Mutations in a minibinder designed against the cobaltochelatase CbiX

Target, sirohydrochlorin cobaltochelatase CbiX from Betaproteobacteria (possibly a single domain): MPLDRDAIVLFAHGSRGARWSEPLLRLQAELLRSHPDLAVPIAYLELQPPTLEESLAALAASGKRRIAVAPVFWARGGHILDDLPGILAAFRQRCPDAEVQVLPVLSELPGITSFLAQAIAGMDAG

Starting binder, a helical protein of 93 residues: SALEEILEDYKDIDPNDKDEIEDLRNHLLTVLFLSFVFALGTPRIARTILKYIIKFMGAKTLKEIKELVKEYEEEIERVIEEVEEEEAEEENQ

A model of the two together, with the target as the first chain:
Amino acid sequence: MPLDRDAIVLFAHGSRGARWSEPLLRLQAELLRSHPDLAVPIAYLELQPPTLEESLAALAASGKRRIAVAPVFWARGGHILDDLPGILAAFRQRCPDAEVQVLPVLSELPGITSFLAQAIAGMDAG
Amino acid sequence: SALEEILEDYKDIDPNDKDEIEDLRNHLLTVLFLSFVFALGTPRIARTILKYIIKFMGAKTLKEIKELVKEYEEEIERVIEEVEEEEAEEENQ
């Protein structure tokens, strides 16, 4: 139940349209409901604010010390996450008292294969 | 719709750039997966979303992706309407 962290940044692609973010906002709300003391900001790779750099800086300024970045991306394919190591290195240099770690992408979450297999098996009965 | 909004963000994509196509597909799959998780309480909607998750995993070209977005939007809209009609009928019984 208690988390080993003060904050989880939901790091997502961003979009010019408003509707793509609806399931992202539901995920944020579910995390806050289950862990009301956790800070769960959303940060975007492009197209809308804030950037990951801005979000990490704000968390450190507010006193958060144990920060996870949760990439809300299905997979690591393409060039989407190429900039992440540099962003984290700069943050660690600027805010040495804070810890930041990167969580797995959605397709690599622990238990995801079992969850999908169970969901598929249950749906073919319909 | 969310998937059409994503396509618009990629309207200037080079159809021969495999990395850009993979980024687009990844973005669409992300939205579909989150939608699937939140639809688990409505099996017919969840089943439709899962069907398209699988189809998008196999899509390799921009043309295939655009066709799948159109197919998905038409089918999911119809399935949602059917579920809502059934729930309204049950409430009136």
């Amino acid at each position: 139940m208690p988390l080993d962290r003060d904050a989880i940044v939901l790091f997502a692609h961003g979009s010019r349209g408003a509707r793509w973010s609806e399931p992202l906002l539901r995920l944020q709300a579910e995390l806050l409901r289950s862990h009301p003391d956790l800070a769960v900001p959303i940060a975007y790779l492009e197209l809308q604010p804030p950037t990951l750099e801005e979000s990490l800086a704000a968390l450190a300024a507010s006193g958060k010390r144990r920060i996870a970045v949760a990439p809300v991306f299905w997979a690591r394919g393409g060039h989407i996450l190429d900039d992440l190591p540099g962003i984290l290195a700069a943050f660690r240099q600027r805010c040495p008292d804070a810890e930041v770690q990167v969580l797995p992408v959605l397709s690599e979450l622990p238990g995801i294969t079992s969850f999908l297999a169970q969901a598929i098996a249950g749906m073919d009965a319909g | 719709s969310a998937l059409e909004e994503i396509l618009e963000d990629y309207k200037d994509i080079d159809p021969n750039d495999k990395d850009e196509i993979e980024d687009l597909r990844n973005h669409l799959l992300t939205v579909l997966f989150l939608s699937f998780v939140f639809a688990l309480g409505t099996p017919r909607i969840a089943r439709t979303i899962l069907k398209y998750i699988i189809k998008f995993m196999g899509a390799k070209t921009l043309k295939e992706i655009k066709e799948l977005v159109k197919e998905y939007e038409e089918e999911i809209e119809r399935v949602i309407e059917e579920v809502e009609e059934e729930e309204a009928e049950e409430e009136n019984q």

The site on the target combines two loops, around His13 to Gly17 and Val72 to His79, with helical surfaces that include Trp20, Pro23, Phe115 and Met123. The binder's first helix lies by the former loop, its second runs across the site, and its third reaches target Trp74 and Met123. All structures and changes in binding described here are computed, and none is measured. Each round mutates the best design so far, called the baseline, and is compared with it.

Round 1 makes F56L in the binder's third helix, where Phe56 has no persistent contact with the target. The mutation is predicted to be harmless, and the baseline stands. Leu56 also stays clear of the target, so ring and branched chain probably look alike from the interface.

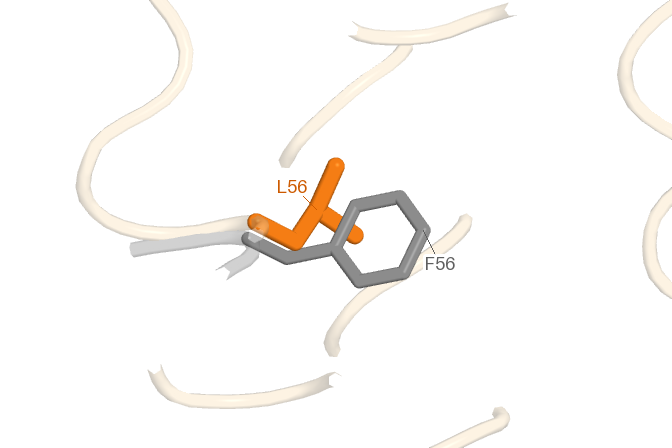
F56L is shown with the old side chain gray and the new one orange, and no target residue, blue in these close-ups, is near enough to draw. Throughout, dashed lines are the polar contacts of just the one model drawn; the text counts only contacts that most of the models share.

Round 2 makes R47K. Binder Arg47, also in the third helix, rests on target Met123 and hydrogen-bonds to its backbone. Predicted binding is essentially unchanged, and Arg47 is kept. Lysine preserves the charge but only grazes Met123, suggesting that this hydrogen bond contributes little.

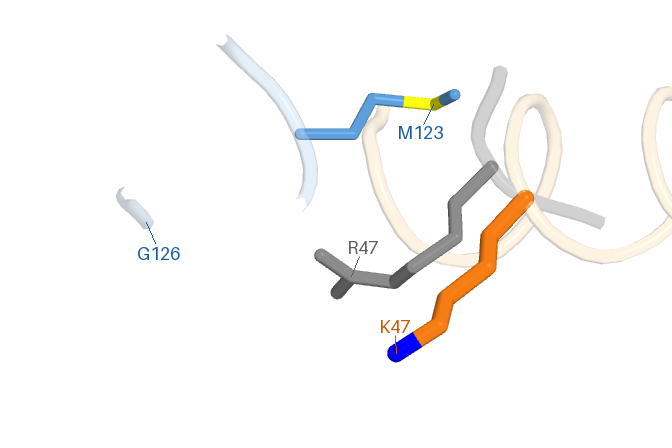
R47K is shown with target Met123 and Gly126.

In round 3, N26D alters a second-helix asparagine that hydrogen-bonds to the backbone of target Trp74 and Ala75 and touches Ala75 and Ile80. The change is predicted to be tolerated, without gain, and is set aside. Asp26 lies against Trp74 and Ala75 and keeps the bond to Ala75, which may be sufficient here.

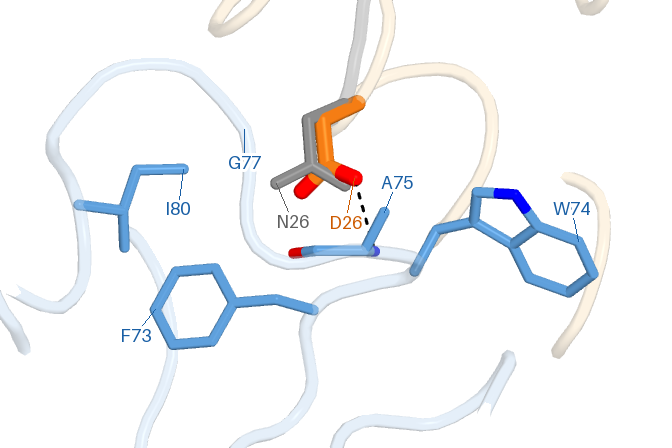
N26D is shown with target Phe73, Trp74, Ala75, Gly77 and Ile80.

Round 4 makes D9V in the first helix. Binder Asp9 hydrogen-bonds to target Ser15 and the Arg16 backbone, forms a salt bridge with Arg16, and touches Leu47. The mutation is predicted to diminish binding and is dropped. Val9 retains only the Leu47 contact. The likely cause is that a hydrocarbon side chain can neither accept hydrogen bonds from this loop nor pair with its arginine.

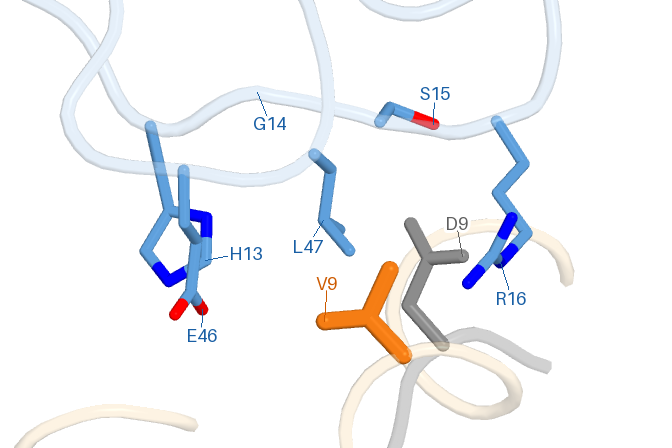
D9V is shown with target residues including Ser15, Arg16 and Leu47.

Round 5 combines E5R and N26Q. Binder Glu5 lies against target Gly17 and Arg19 and hydrogen-bonds to the backbone of Ala18 and Arg19, while Asp9's counterpart at the other loop, binder Asn26, bonds to the Trp74 and Ala75 backbone. The pair is inferior by the score and is discarded. Arg5 merely brushes target Ser15, and Gln26 holds only Ala75. Losing a backbone-binding carboxylate and placing a positive charge near target arginines could explain the result, but the two mutations cannot be separated.

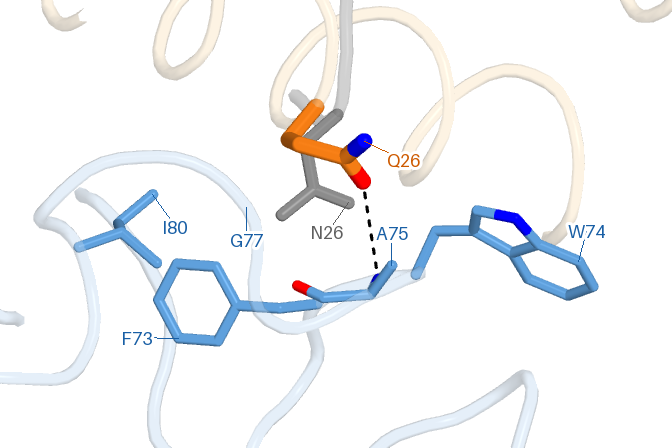
N26Q is shown with target Phe73, Trp74, Ala75, Gly77 and Ile80.

Round 6 pairs A2G with L34F. Binder Ala2 touches target Arg19 and Trp20, and binder Leu34 sits on target Pro23. Together they are predicted to be harmless, and neither is adopted. Gly2 loses its hold on the target, whereas Phe34 extends from Pro23 to Leu27, Val72 and Leu106. A loss may offset a gain, or both may be unimportant.

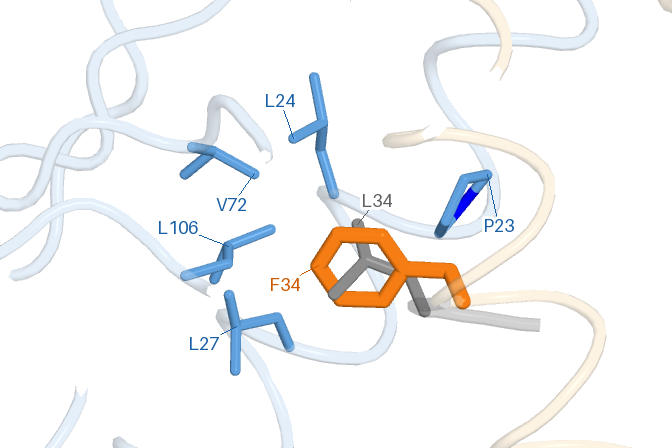
L34F is shown with target Pro23, Leu24, Leu27, Val72 and Leu106.

Round 7 makes S35N in the second helix, where Ser35 only skims target Pro23. The mutant is expected to be a stronger binder and becomes the baseline. Asn35 is just as loosely associated with Pro23, so the contacts do not explain the improvement.

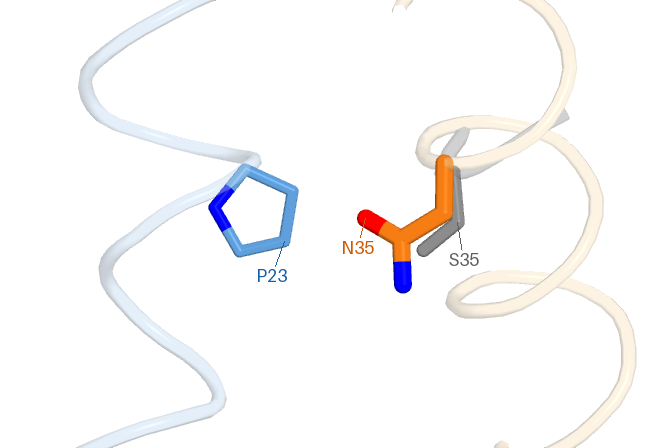
S35N is shown with target Pro23.

In round 8, Y10F removes the hydroxyl from a first-helix tyrosine that hydrogen-bonds to target His13. The score is about level, and Tyr10 stays. Phe10 rests against His13 instead, so ring packing seems an adequate substitute for the hydrogen bond.

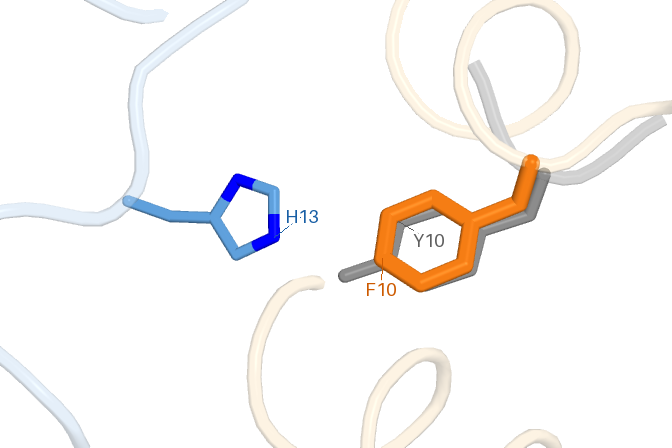
Y10F is shown with target His13.

Round 9 combines E5Y and L29I. In the current baseline, binder Glu5 adds a salt bridge with target Arg19 to its backbone hydrogen bonds, and binder Leu29 leans on target Trp74. The pair is predicted to be tolerated but is not carried forward. Tyr5 touches only target Gly17, and Ile29 remains on Trp74. The polar contacts of Glu5 thus appear dispensable in this combination, although isoleucine could be masking a cost.

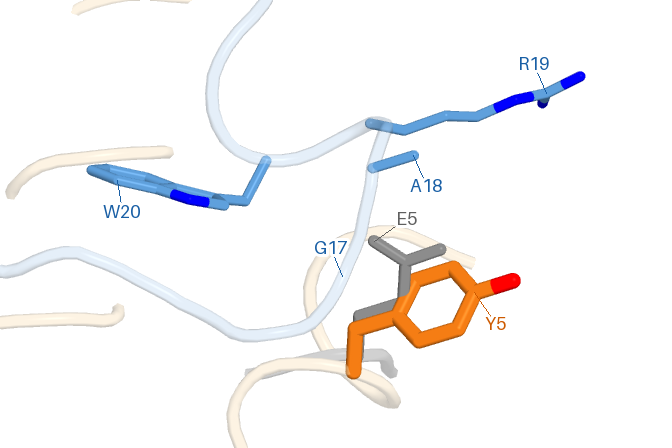
E5Y is shown with target Gly17, Ala18, Arg19 and Trp20.

Round 10 swaps neighboring acids with E22D and D23E. Binder Glu22 touches target Gly77, and binder Asp23 touches target Ile80. No appreciable change in binding is predicted, and the baseline is retained. The shorter Asp22 loses contact. The longer Glu23 keeps Ile80 and reaches target His13 but also approaches target Glu46, whose like charge may cancel any benefit.

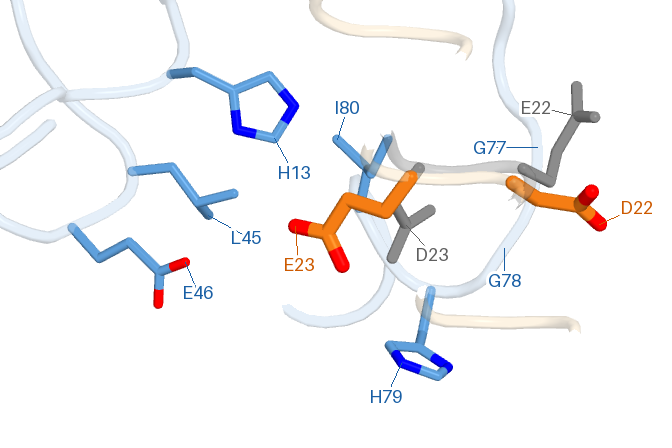
E22D and D23E are shown with target residues including His13, Glu46, Gly77 and Ile80.

Round 11 pairs E5Q with L29F, again changing the binder glutamate that binds target Ala18 and Arg19 and the binder leucine on target Trp74. This design is expected to be a weaker binder and is rejected. Gln5 touches target Arg16 and Gly17 without the former hydrogen bonds or salt bridge, and Phe29 still meets Trp74. Since round 9 gives up the same bonds with no net penalty, their loss is not a sufficient explanation. The bulk of Phe29 may contribute, but it is not tested alone.

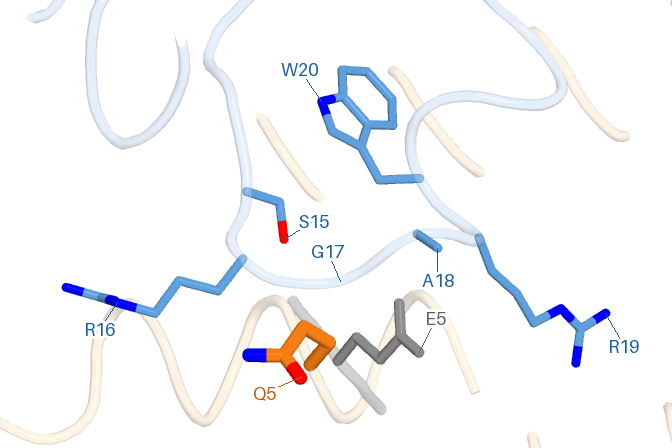
E5Q is shown with target residues including Arg16, Gly17, Ala18 and Arg19.

Round 12 makes H27F in the second helix, where His27 lies against target His13 and Trp20. The mutation is predicted to boost binding and joins Asn35 in the baseline. Phe27 has the same partners. A larger, nonpolar ring plausibly fits these aromatic neighbors better and costs less to remove from water than an imidazole.

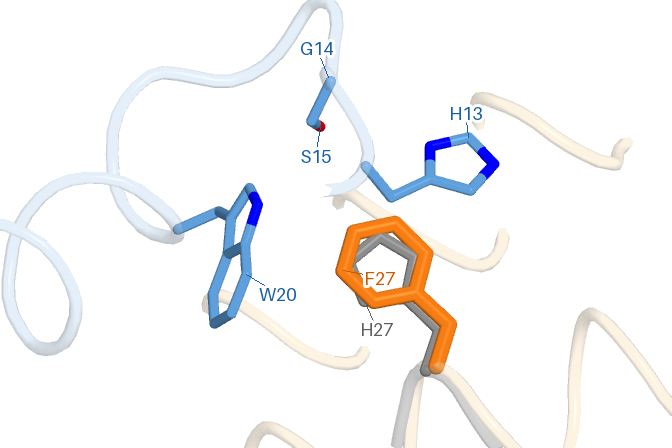
H27F is shown with target His13, Gly14, Ser15 and Trp20.

Round 13 brings together Y10F and L29I. Binder Tyr10 hydrogen-bonds to target His13, and binder Leu29 contacts target Trp74. The combination is predicted to be advantageous, and both mutations enter the baseline. Phe10 lies against His13, and Ile29 stays on Trp74. Each appeared earlier in a neutral round, before Phe27 was present. Phe10 might suit the less polar surroundings of His13, or Ile29 might help once Glu5 is intact, but neither can be credited individually.

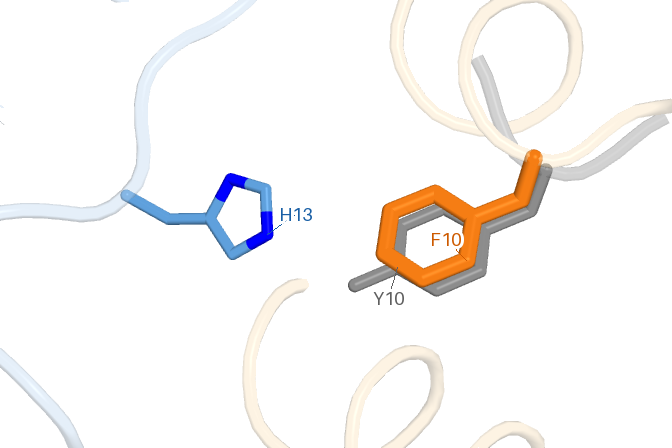
Y10F is shown with target His13.

Round 14 makes F38S, replacing a second-helix ring that covers target Pro23, Arg26 and Leu27. It is predicted to be harmless, and Phe38 is retained. Ser38 hydrogen-bonds to target Arg26, as binder Asn35 now does too. These polar contacts may compensate for the lost packing.

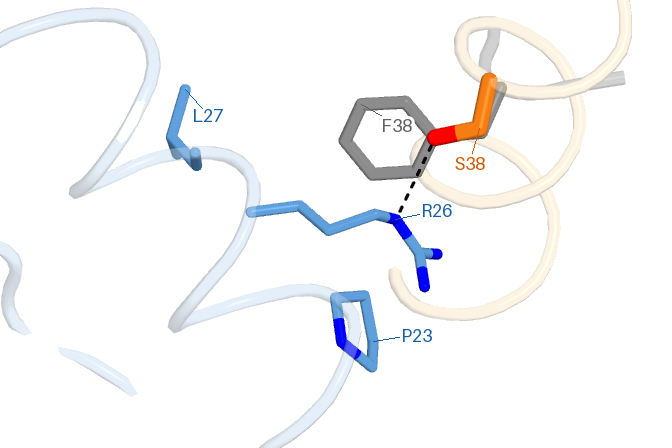
F38S is shown with target Pro23, Arg26 and Leu27.

Round 15 makes D19S, also in the second helix. Binder Asp19 touches and hydrogen-bonds to target His79. The mutant is neither superior nor inferior by the score, so the baseline holds. Ser19 preserves both interactions and also bonds to the His79 backbone, suggesting that a small polar group serves without a negative charge.

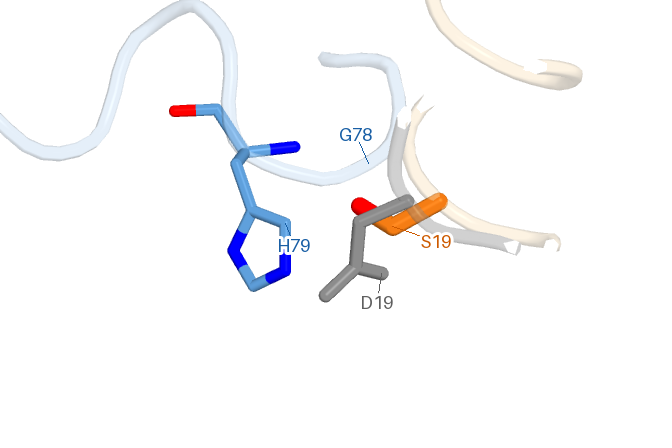
D19S is shown with target Gly78 and His79.

In round 16, L34I changes a binder leucine now resting on target Trp20 and Pro23. Binding is predicted to stay much the same, and leucine remains. Ile34 meets both residues, consistent with a hydrophobic patch that accepts more than one shape.

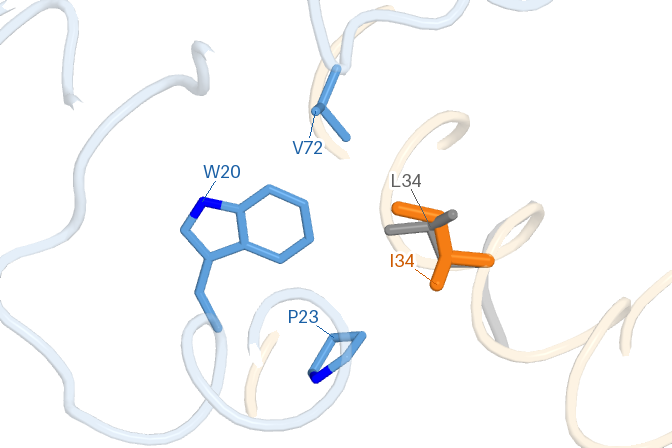
L34I is shown with target Trp20, Pro23 and Val72.

Round 17 makes F36Y, adding a hydroxyl to a second-helix ring that sits on target Ala119 and Met123. The change is predicted to be tolerated and is not taken up. Tyr36 contacts target Phe115 instead, while binder Val37 loses Phe115 and binder Leu50 gains target Ala119. The packing seems to rearrange with little net effect.

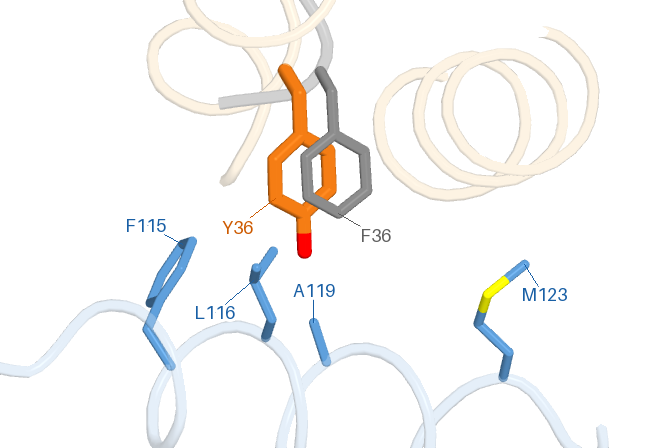
F36Y is shown with target Phe115, Leu116, Ala119 and Met123.

Round 18 combines N26D and E74V. Binder Asn26 now touches only target Ala75, bonding to its backbone, and binder Glu74, in the fourth helix, has no lasting target contact. The pair is predicted to be harmless, and neither is kept. Asp26 only grazes target Trp74, Ala75 and Gly77, and Val74 stays off the interface. The bond from position 26 appears expendable here, perhaps offset by a new one from binder Asp23 to the target Ile80 backbone.

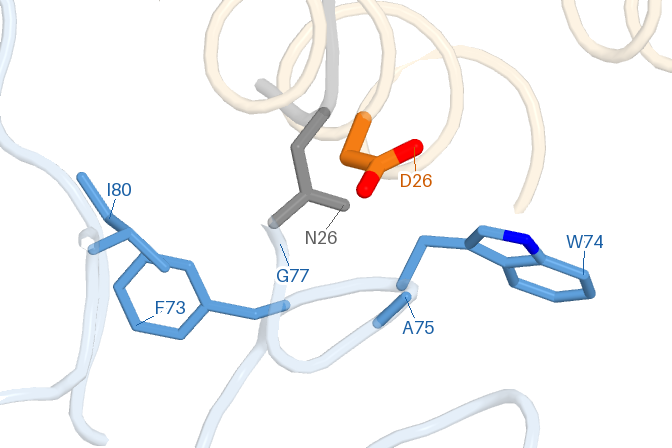
N26D is shown with target Phe73, Trp74, Ala75, Gly77 and Ile80.

The best design overall is that of round 13, carrying Y10F, H27F, L29I and S35N. It is far superior to the starting binder by the score, and its interface is predicted with confidence.

Final binder: SALEEILEDFKDIDPNDKDEIEDLRNFLITVLFLNFVFALGTPRIARTILKYIIKFMGAKTLKEIKELVKEYEEEIERVIEEVEEEEAEEENQ

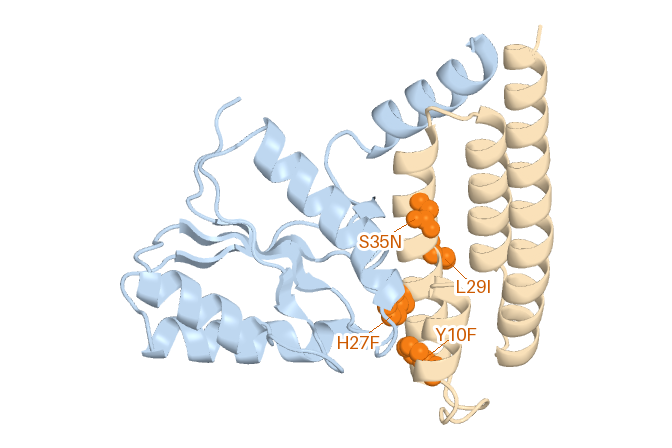
The final complex is shown with the target pale blue, the binder pale orange, and side chains that differ from the start as orange spheres.

For this target, the predictions favor a largely hydrophobic second helix flanked by polar contacts to the loops. They support phenylalanine at binder position 27, against target His13 and Trp20, and, as a pair, Phe10 on target His13 and Ile29 on target Trp74. Asparagine is preferred to serine at binder position 35, for no evident reason. Binder Thr30, Val31 and Phe33 also occupy the center of the modelled interface, against target Trp20, Val72 to Trp74 and Leu106, but their importance is untested.

The clearest polar preference is for aspartate at binder position 9, facing target Ser15 and Arg16, where valine is to be avoided. Glutamate is the prudent choice at position 5, since E5R with N26Q and E5Q with L29F are both predicted to be damaging, although no variant isolates it. There is more latitude elsewhere in the binder: position 19 accepts aspartate or serine, 26 asparagine or aspartate, 34 leucine or isoleucine, 36 either aromatic ring tried, 38 phenylalanine or serine, and 47 either arginine or lysine.